User: What is the target?

Reply: It is a bacterial protein containing a B3/B4 tRNA-binding domain, and the binder is a nanobody.

User: Here are the starting sequences, each numbered sequentially, without an antibody scheme.

Target: MFQFDKNIENSNSGVKMGFLIMSRVSSANPYKEEETAEFISVLRNKFGRLDRKELKKLNPIGTYAAYYKKFGYSYPVLAQLESVVQGKKSLDAESALLQVMFISELDSMLLTAGHDLAELQLPLLLKSATGAESYQSISGKEVKTVNGDLMLCDSIGTISSILRGPDYRSRITASTSDVLFSTYAPPGIDESYIKAHLEKLESRIKALSPSATTKLLQVFITSNIPTG

Nanobody: QVQLVESGGGLVQAGASLRLSCAASGSIDSSKINYVGWYRQAPGKQRELVAAISSRRDTKNYADSVKGRFTISRDRAKNMVYLQMNSLKPEDTAVYYCNFRFWEVLEQETSWGQGTQVTVSS

Predicted structure:
Amino acid sequence: MFQFDKNIENSNSGVKMGFLIMSRVSSANPYKEEETAEFISVLRNKFGRLDRKELKKLNPIGTYAAYYKKFGYSYPVLAQLESVVQGKKSLDAESALLQVMFISELDSMLLTAGHDLAELQLPLLLKSATGAESYQSISGKEVKTVNGDLMLCDSIGTISSILRGPDYRSRITASTSDVLFSTYAPPGIDESYIKAHLEKLESRIKALSPSATTKLLQVFITSNIPTG
Amino acid sequence: QVQLVESGGGLVQAGASLRLSCAASGSIDSSKINYVGWYRQAPGKQRELVAAISSRRDTKNYADSVKGRFTISRDRAKNMVYLQMNSLKPEDTAVYYCNFRFWEVLEQETSWGQGTQVTVSS
Repeated sequence: MFQFDKNIENSNSGVKMGFLIMSRVSSANPYKEEETAEFISVLRNKFGRLDRKELKKLNPIGTYAAYYKKFGYSYPVLAQLESVVQGKKSLDAESALLQVMFISELDSMLLTAGHDLAELQLPLLLKSATGAESYQSISGKEVKTVNGDLMLCDSIGTISSILRGPDYRSRITASTSDVLFSTYAPPGIDESYIKAHLEKLESRIKALSPSATTKLLQVFITSNIPTG
Repeated sequence: QVQLVESGGGLVQAGASLRLSCAASGSIDSSKINYVGWYRQAPGKQRELVAAISSRRDTKNYADSVKGRFTISRDRAKNMVYLQMNSLKPEDTAVYYCNFRFWEVLEQETSWGQGTQVTVSS
């Protein structure tokens, strides 16, 4: 169902991809204001005393920040964390699935995207982008990839890239019942940390949607590449 | 098993139009259809996507080389898929294959037709 492209195995040693696939996900109500306020309080206790320089010393924040900086970008999940902690951004989302994904992303600080599995043509392939690829982003706008960025493709085309984000074609909607979550992990992020993140995400979804069943929870690591 | 039969190919001049049809028959669970589409294969080249339509959202995707000239459509009641090909170019010369893609979460099955030849002369 998933492969690393050969160029990734040759040039991006230590890259990992985490996947969580769940079926029979039913619509559930988003968390109530009291529940989200409690989670925001947890985030403030965990991160609220730290400035941006101190936050960038924490794993995995520092690893993503370094990755984004190579391309002249900033890690957007760090900015989102800061905004939530400062009360400038809510945890509201269009659906319970998107809210849970956002909460889980802020809890672990691992870059996570969601896709409607029924809109994907497996297998998936992780590639290094050339910068010539185009896709419609989740905002609806056409975007081009960035040369050297990591991107995930299905048989139709690009479904996400780290710098440009997820696609519109496979976006989660109210009708989504089979979902794929993916976590990009540049080198330096432990497999066990990714797995724990996905297990927490799984648990949150099952709590909101008791009929949901897990079809895959797996971290893929580049094979045959020595660990240093 | 699903059987797919393409029709509507032929020899035409550059600038002409053709409409390809694909009839699907056999055991079809339409709730399991993920995508329907058209692929093509020119001599000495690999099979490539031309157009696809998602079953649940009716989202249409086109190869860059055919955008604005080709239109995919579907008649769900008749289990038919169509490809309207306008402003044909010699580069469009290929065998065109209809494709139904079925899935059950992690398992995806693909059915192909035998293909229909499209030849565009200059």

Where is the site?

Reply: It centres on the target's short Leu117–Glu119 helix and the following Leu120–Leu122 loop, flanked by Ile156 and Arg169. All structures and binding outcomes here are computed, not measured. Each mutant is compared with the template, the best design so far.

User: What does the binder's Arg56→Gly do? That CDR2 arginine rests against target Ala118.

Reply: The predicted effect is strongly negative, and no reliable pose emerges. Glycine may make the loop too flexible.

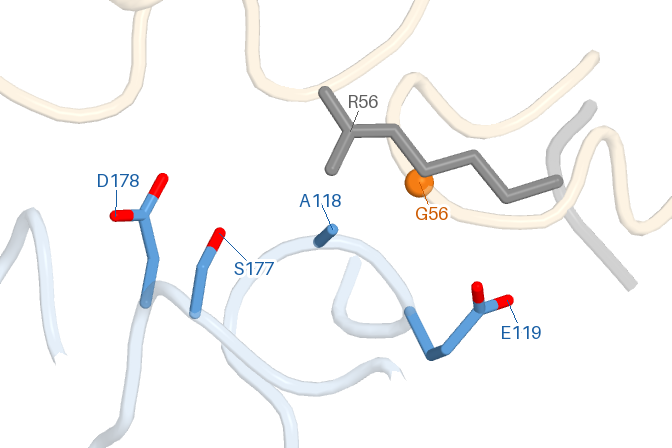
Arg56→Gly near target Ala118 and Glu119, with the old side chain gray, the new orange and target residues blue. These views use one predicted model apiece and draw its polar contacts as dashes; a bond that most other predictions lack is treated as absent in the text.

User: And Trp103→Leu in CDR3? The tryptophan lies against target Leu117, Ala118 and Asp178.

Reply: This mutant ranks better and becomes the template. Leucine keeps only the hydrophobic contact with Leu117, suggesting that the bulky ring is dispensable.

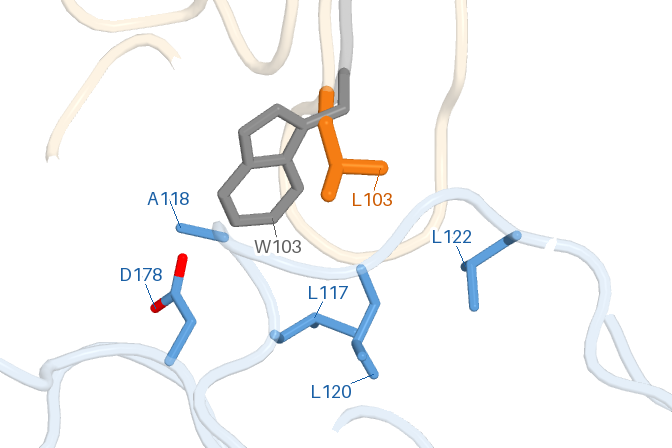
Trp103→Leu near target Leu117, Ala118 and Asp178.

User: What about Ser30→Glu in CDR1 with Ser55→Ala in CDR2? Neither serine steadily touches the target.

Reply: The pair outperforms the template in silico and is carried forward. Neither new residue makes a lasting contact, so the interface offers no explanation.

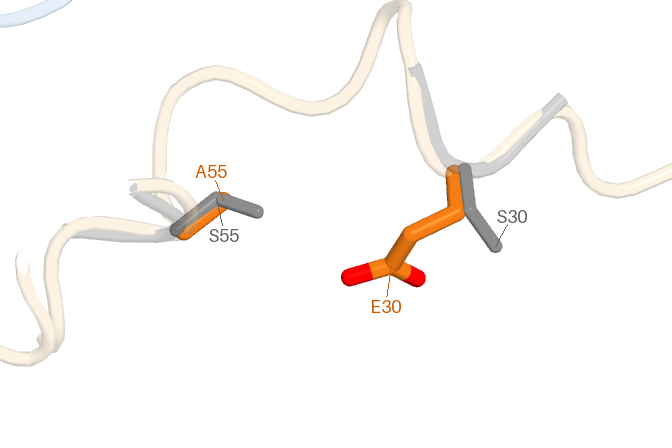
Ser30→Glu and Ser55→Ala, with no target residue close enough to draw.

User: Leu103 sits against target Leu117. How does Leu103→Lys fare?

Reply: It is a much poorer predicted binder. Lysine only grazes Ala118 and Asp178, and binder Leu106 leaves target Ile21. New hydrogen bonds elsewhere apparently cannot offset the lost hydrophobic packing.

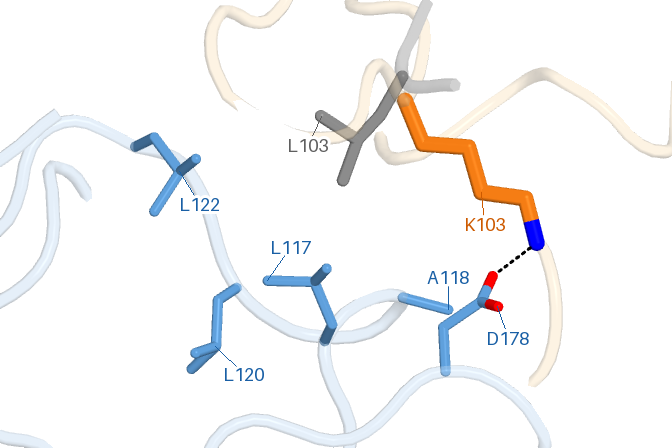
Leu103→Lys near target Leu117, Ala118 and Asp178.

User: Asn34 in CDR1 hydrogen-bonds to the target backbone at Ala118 and Leu120. What about Asn34→Arg?

Reply: It ranks far worse, with no dependable pose. Asparagine's short amide suits close backbone bonding, where arginine is probably too long.

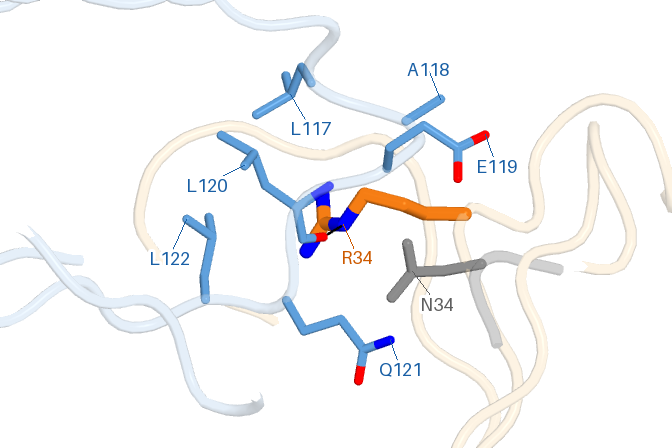
Asn34→Arg near target Ala118 and Leu120.

User: Suppose Ile33→Leu, Leu103→Lys and Gln108→Glu come together? Ile33 has no steady contact, Leu103 meets target Leu117, and Gln108 lies against Leu122 and bonds to its backbone.

Reply: The predicted effect is positive, making this the template. Lys103 now packs against Leu117 and Leu120, presumably through its hydrocarbon stem. Glu108 keeps the Leu122 contacts and adds Gln121, while Leu33 stays off the target. Binder Asn34 also gains a bond to Gln121. Lysine's fit evidently depends on its companions, but no single replacement can be credited.

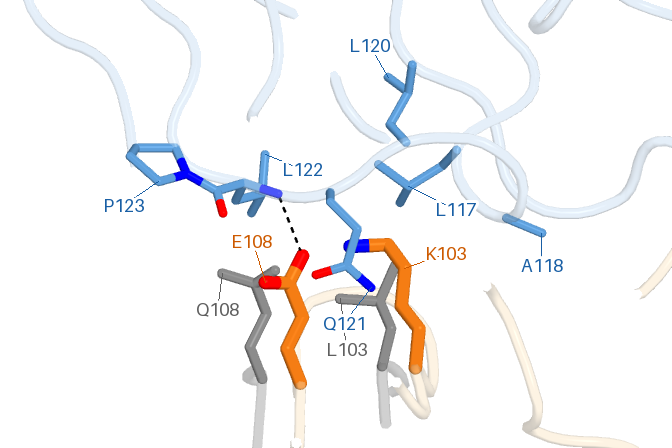
Leu103→Lys and Gln108→Glu near target Leu117, Leu120, Gln121 and Leu122.

User: What of Tyr35→Phe with Arg57→Ser? Tyr35 packs among target Glu119, Gln121, Ile156 and Arg169, bonding to Arg169 and the Glu119 backbone. Arg57 forms salt bridges with Asp116 and Glu119, and bonds to Thr173 and the Arg169 and Arg171 backbone.

Reply: The mutant underperforms in silico. Phenylalanine keeps most of the packing but has no hydroxyl for hydrogen bonding, and serine bonds only to Glu119. Either loss could be responsible.

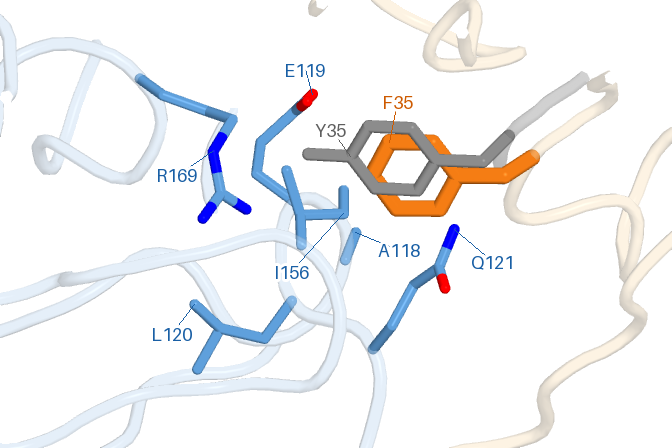
Tyr35→Phe near target Glu119, Gln121, Ile156 and Arg169.

User: Ser54 in CDR2 hydrogen-bonds to target Glu119. What happens with Ser54→Ile?

Reply: Predicted binding is much poorer. Isoleucine presses against Glu119 and Ile156 without that bond, and binder Tyr35 loses its hold on Glu119, which suggests crowding.

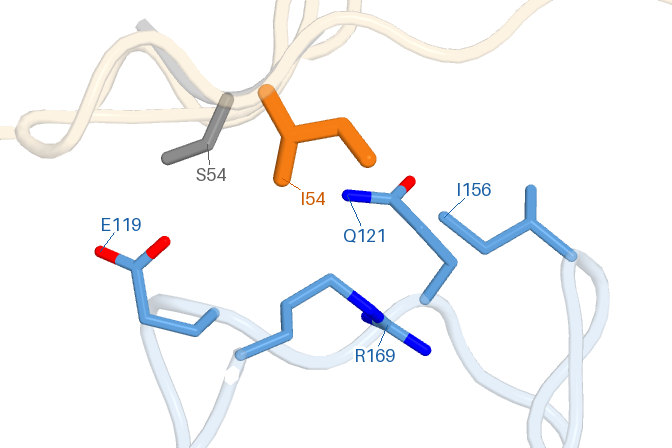
Ser54→Ile near target Glu119 and Ile156.

User: Arg56 now only brushes target Ala118 and Glu119. What about Arg56→Glu?

Reply: It ranks far worse and yields no trustworthy pose. A negative charge may be repelled by the target's nearby Asp116 and Glu119.

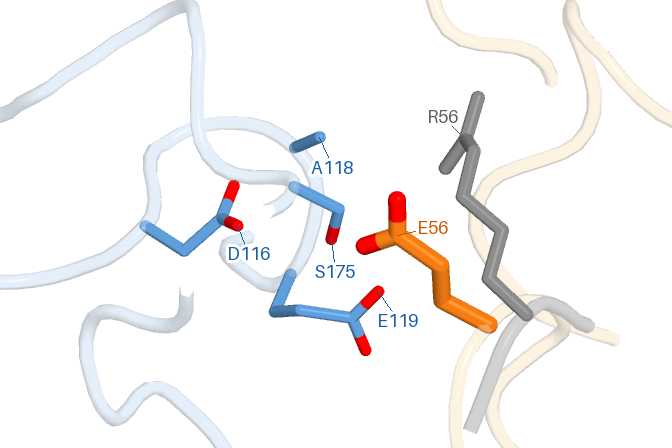
Arg56→Glu, laid onto the template's pose, near target Asp116, Ala118 and Glu119.

User: And Ser54→Asn, at the serine that bonds to target Glu119?

Reply: The predicted effect is strongly negative. Asparagine keeps the bond, but binder Asn34, Tyr35 and Arg57 each lose some packing. Taken with isoleucine, this suggests that only a small side chain fits.

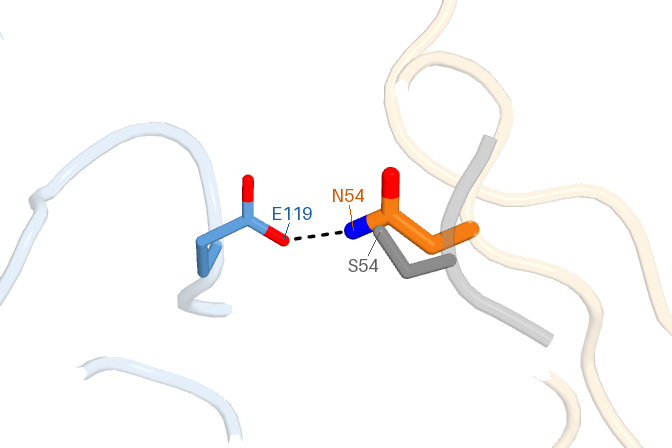
Ser54→Asn beside target Glu119.

User: How about Arg56→Leu with Arg57→Gln? The first skims the target, and the second pairs with its Asp116 and Glu119.

Reply: This is a far poorer predicted binder, lacking a credible pose. Removing both positive charges beside an acidic patch is a plausible cause, though their shares cannot be separated.

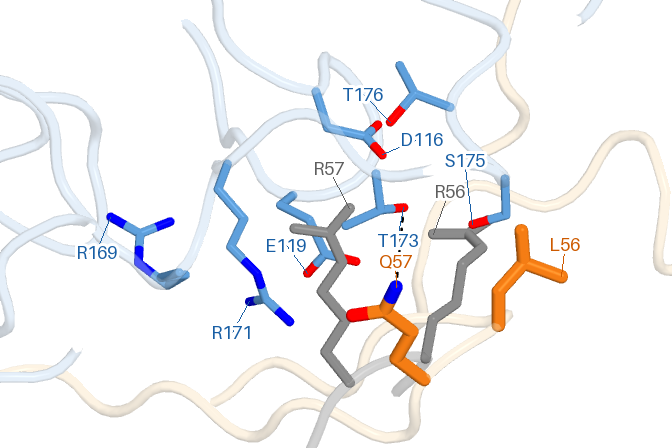
Arg56→Leu and Arg57→Gln near target Asp116, Glu119, Arg169 and Arg171.

User: What does Arg56→His do to that light contact with target Ala118 and Glu119?

Reply: It ranks about the same, so the template stays. Histidine just grazes Glu119. Since it is mostly neutral, a full positive charge seems unnecessary here, and the sparse contacts do not explain this position's sensitivity.

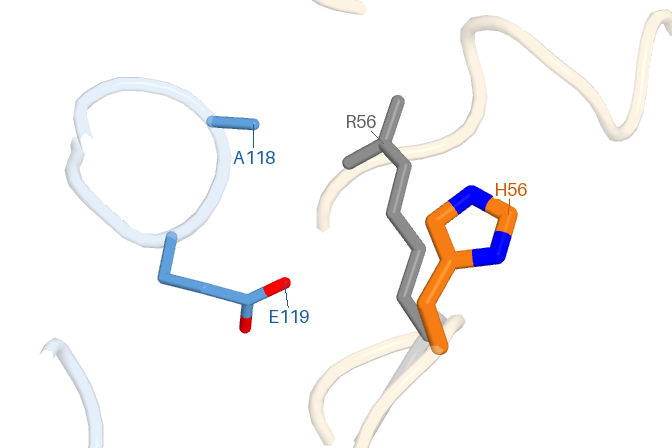
Arg56→His near target Ala118 and Glu119.

User: Consider Lys103→Ala, Leu106→Ile and Glu109→Thr in CDR3. Lys103 rests on target Leu117 and Leu120, Leu106 on Ile21, and Glu109 has no steady partner.

Reply: Together they underperform heavily in silico. None of the new residues holds a contact, and binder Glu108 slips off Gln121. The loop probably misses its hydrophobic footing, though no one replacement is isolated.

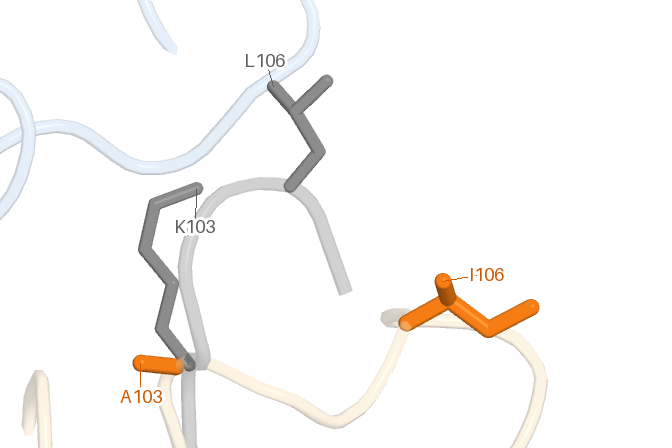
Lys103→Ala and Leu106→Ile, with the old binder laid onto the new pose and no target residue close enough to draw.

User: And Tyr35→Arg, Ala52→Gly and Lys103→Arg? Tyr35 spans target Glu119, Gln121, Ile156 and Arg169, Ala52 touches Ile156, and Lys103 meets Leu117 and Leu120.

Reply: The mutant ranks worse. Arg35 keeps Ile156 and the Glu119 backbone bond but brings positive charge close to Arg169, and Gly52 loses its contact. Arg103 bonds to the Leu117 and Leu120 backbone and touches Leu122. Repulsion and lost packing may outweigh those gains.

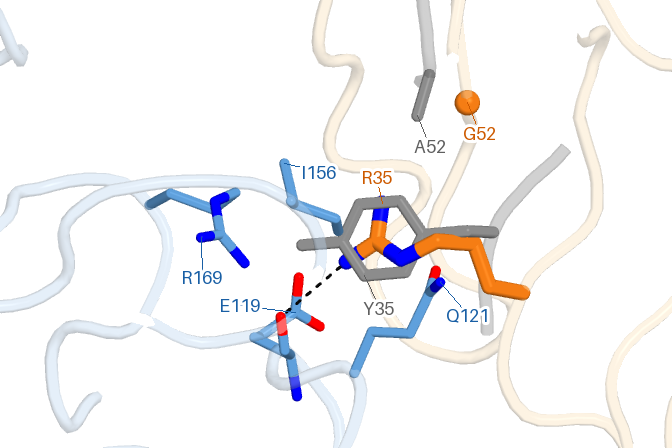
Tyr35→Arg and Ala52→Gly near target Glu119, Gln121, Ile156 and Arg169.

User: Val105 in CDR3 nestles against target Ser23 and Lys215. What about Val105→Arg?

Reply: The predicted effect is sharply negative. Arginine finds no steady contact, binder Lys103 leaves Leu117, and Asn34 loses its Ala118 bond. A long, positive side chain beside Lys215 may displace the loop.

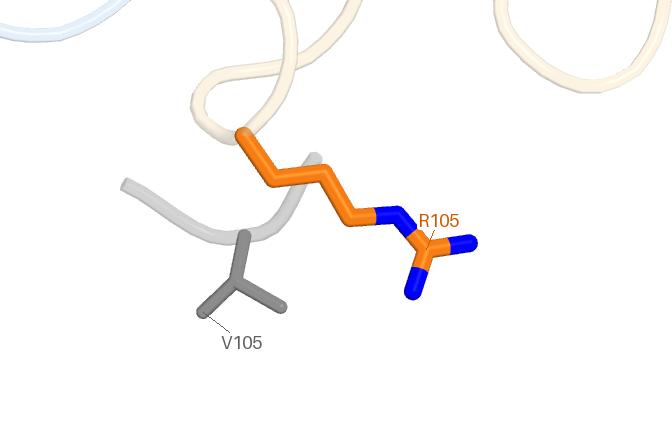
Val105→Arg, with the old binder laid onto the new pose and no target residue close enough to draw.

User: Thr59 in CDR2 leans on target Tyr168. How does Thr59→Met compare?

Reply: The predicted effect is neutral, and the template is retained. Methionine keeps Tyr168 and reaches Arg169, but binder Tyr35 stops packing on Arg169 and Lys67 loses its bond to target Ser134, perhaps an even trade.

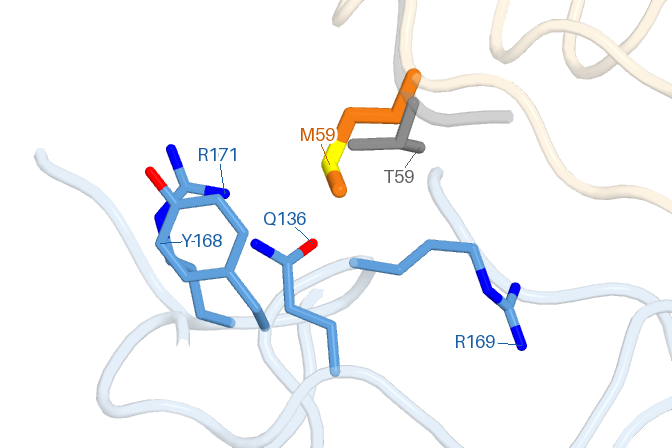
Thr59→Met near target Tyr168 and Arg169.

User: Which design is best overall?

Reply: The one carrying Ser30→Glu, Ile33→Leu, Ser55→Ala, Trp103→Lys (by way of leucine) and Gln108→Glu. It ranks far better than the start, with a confidently predicted interface.

Final nanobody: QVQLVESGGGLVQAGASLRLSCAASGSIDESKLNYVGWYRQAPGKQRELVAAISARRDTKNYADSVKGRFTISRDRAKNMVYLQMNSLKPEDTAVYYCNFRFKEVLEEETSWGQGTQVTVSS

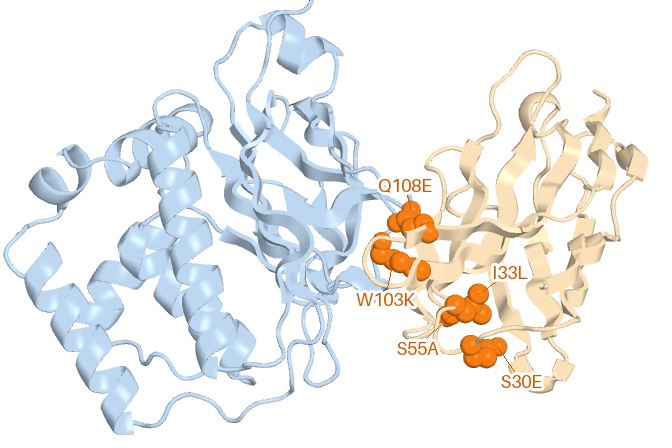
The final complex, with the target pale blue, the binder pale orange and side chains that differ from the start as orange spheres.

User: What does this target want from a binder?

Reply: The predictions favor a polar core around the target's Asp116–Gln121 stretch: a short amide at binder position 34 for backbone bonds, a small serine at 54 for Glu119, and, judging from combined replacements, tyrosine at 35 and arginine at 57. Position 56 accepts arginine or histidine, and 59 threonine or methionine.

In CDR3 they favor hydrocarbon packing, with valine at 105, leucine at 106 against target Ile21, and a side chain at 103 that reaches Leu117. Leucine does that, as does lysine when accompanied by binder Leu33 and Glu108, the latter bonding to the target's Leu122 backbone.

They disfavor larger residues at 34 and 54, glycine or glutamate at 56, arginine at 105, and combinations that strip away the Arg57 salt bridges or the CDR3 packing.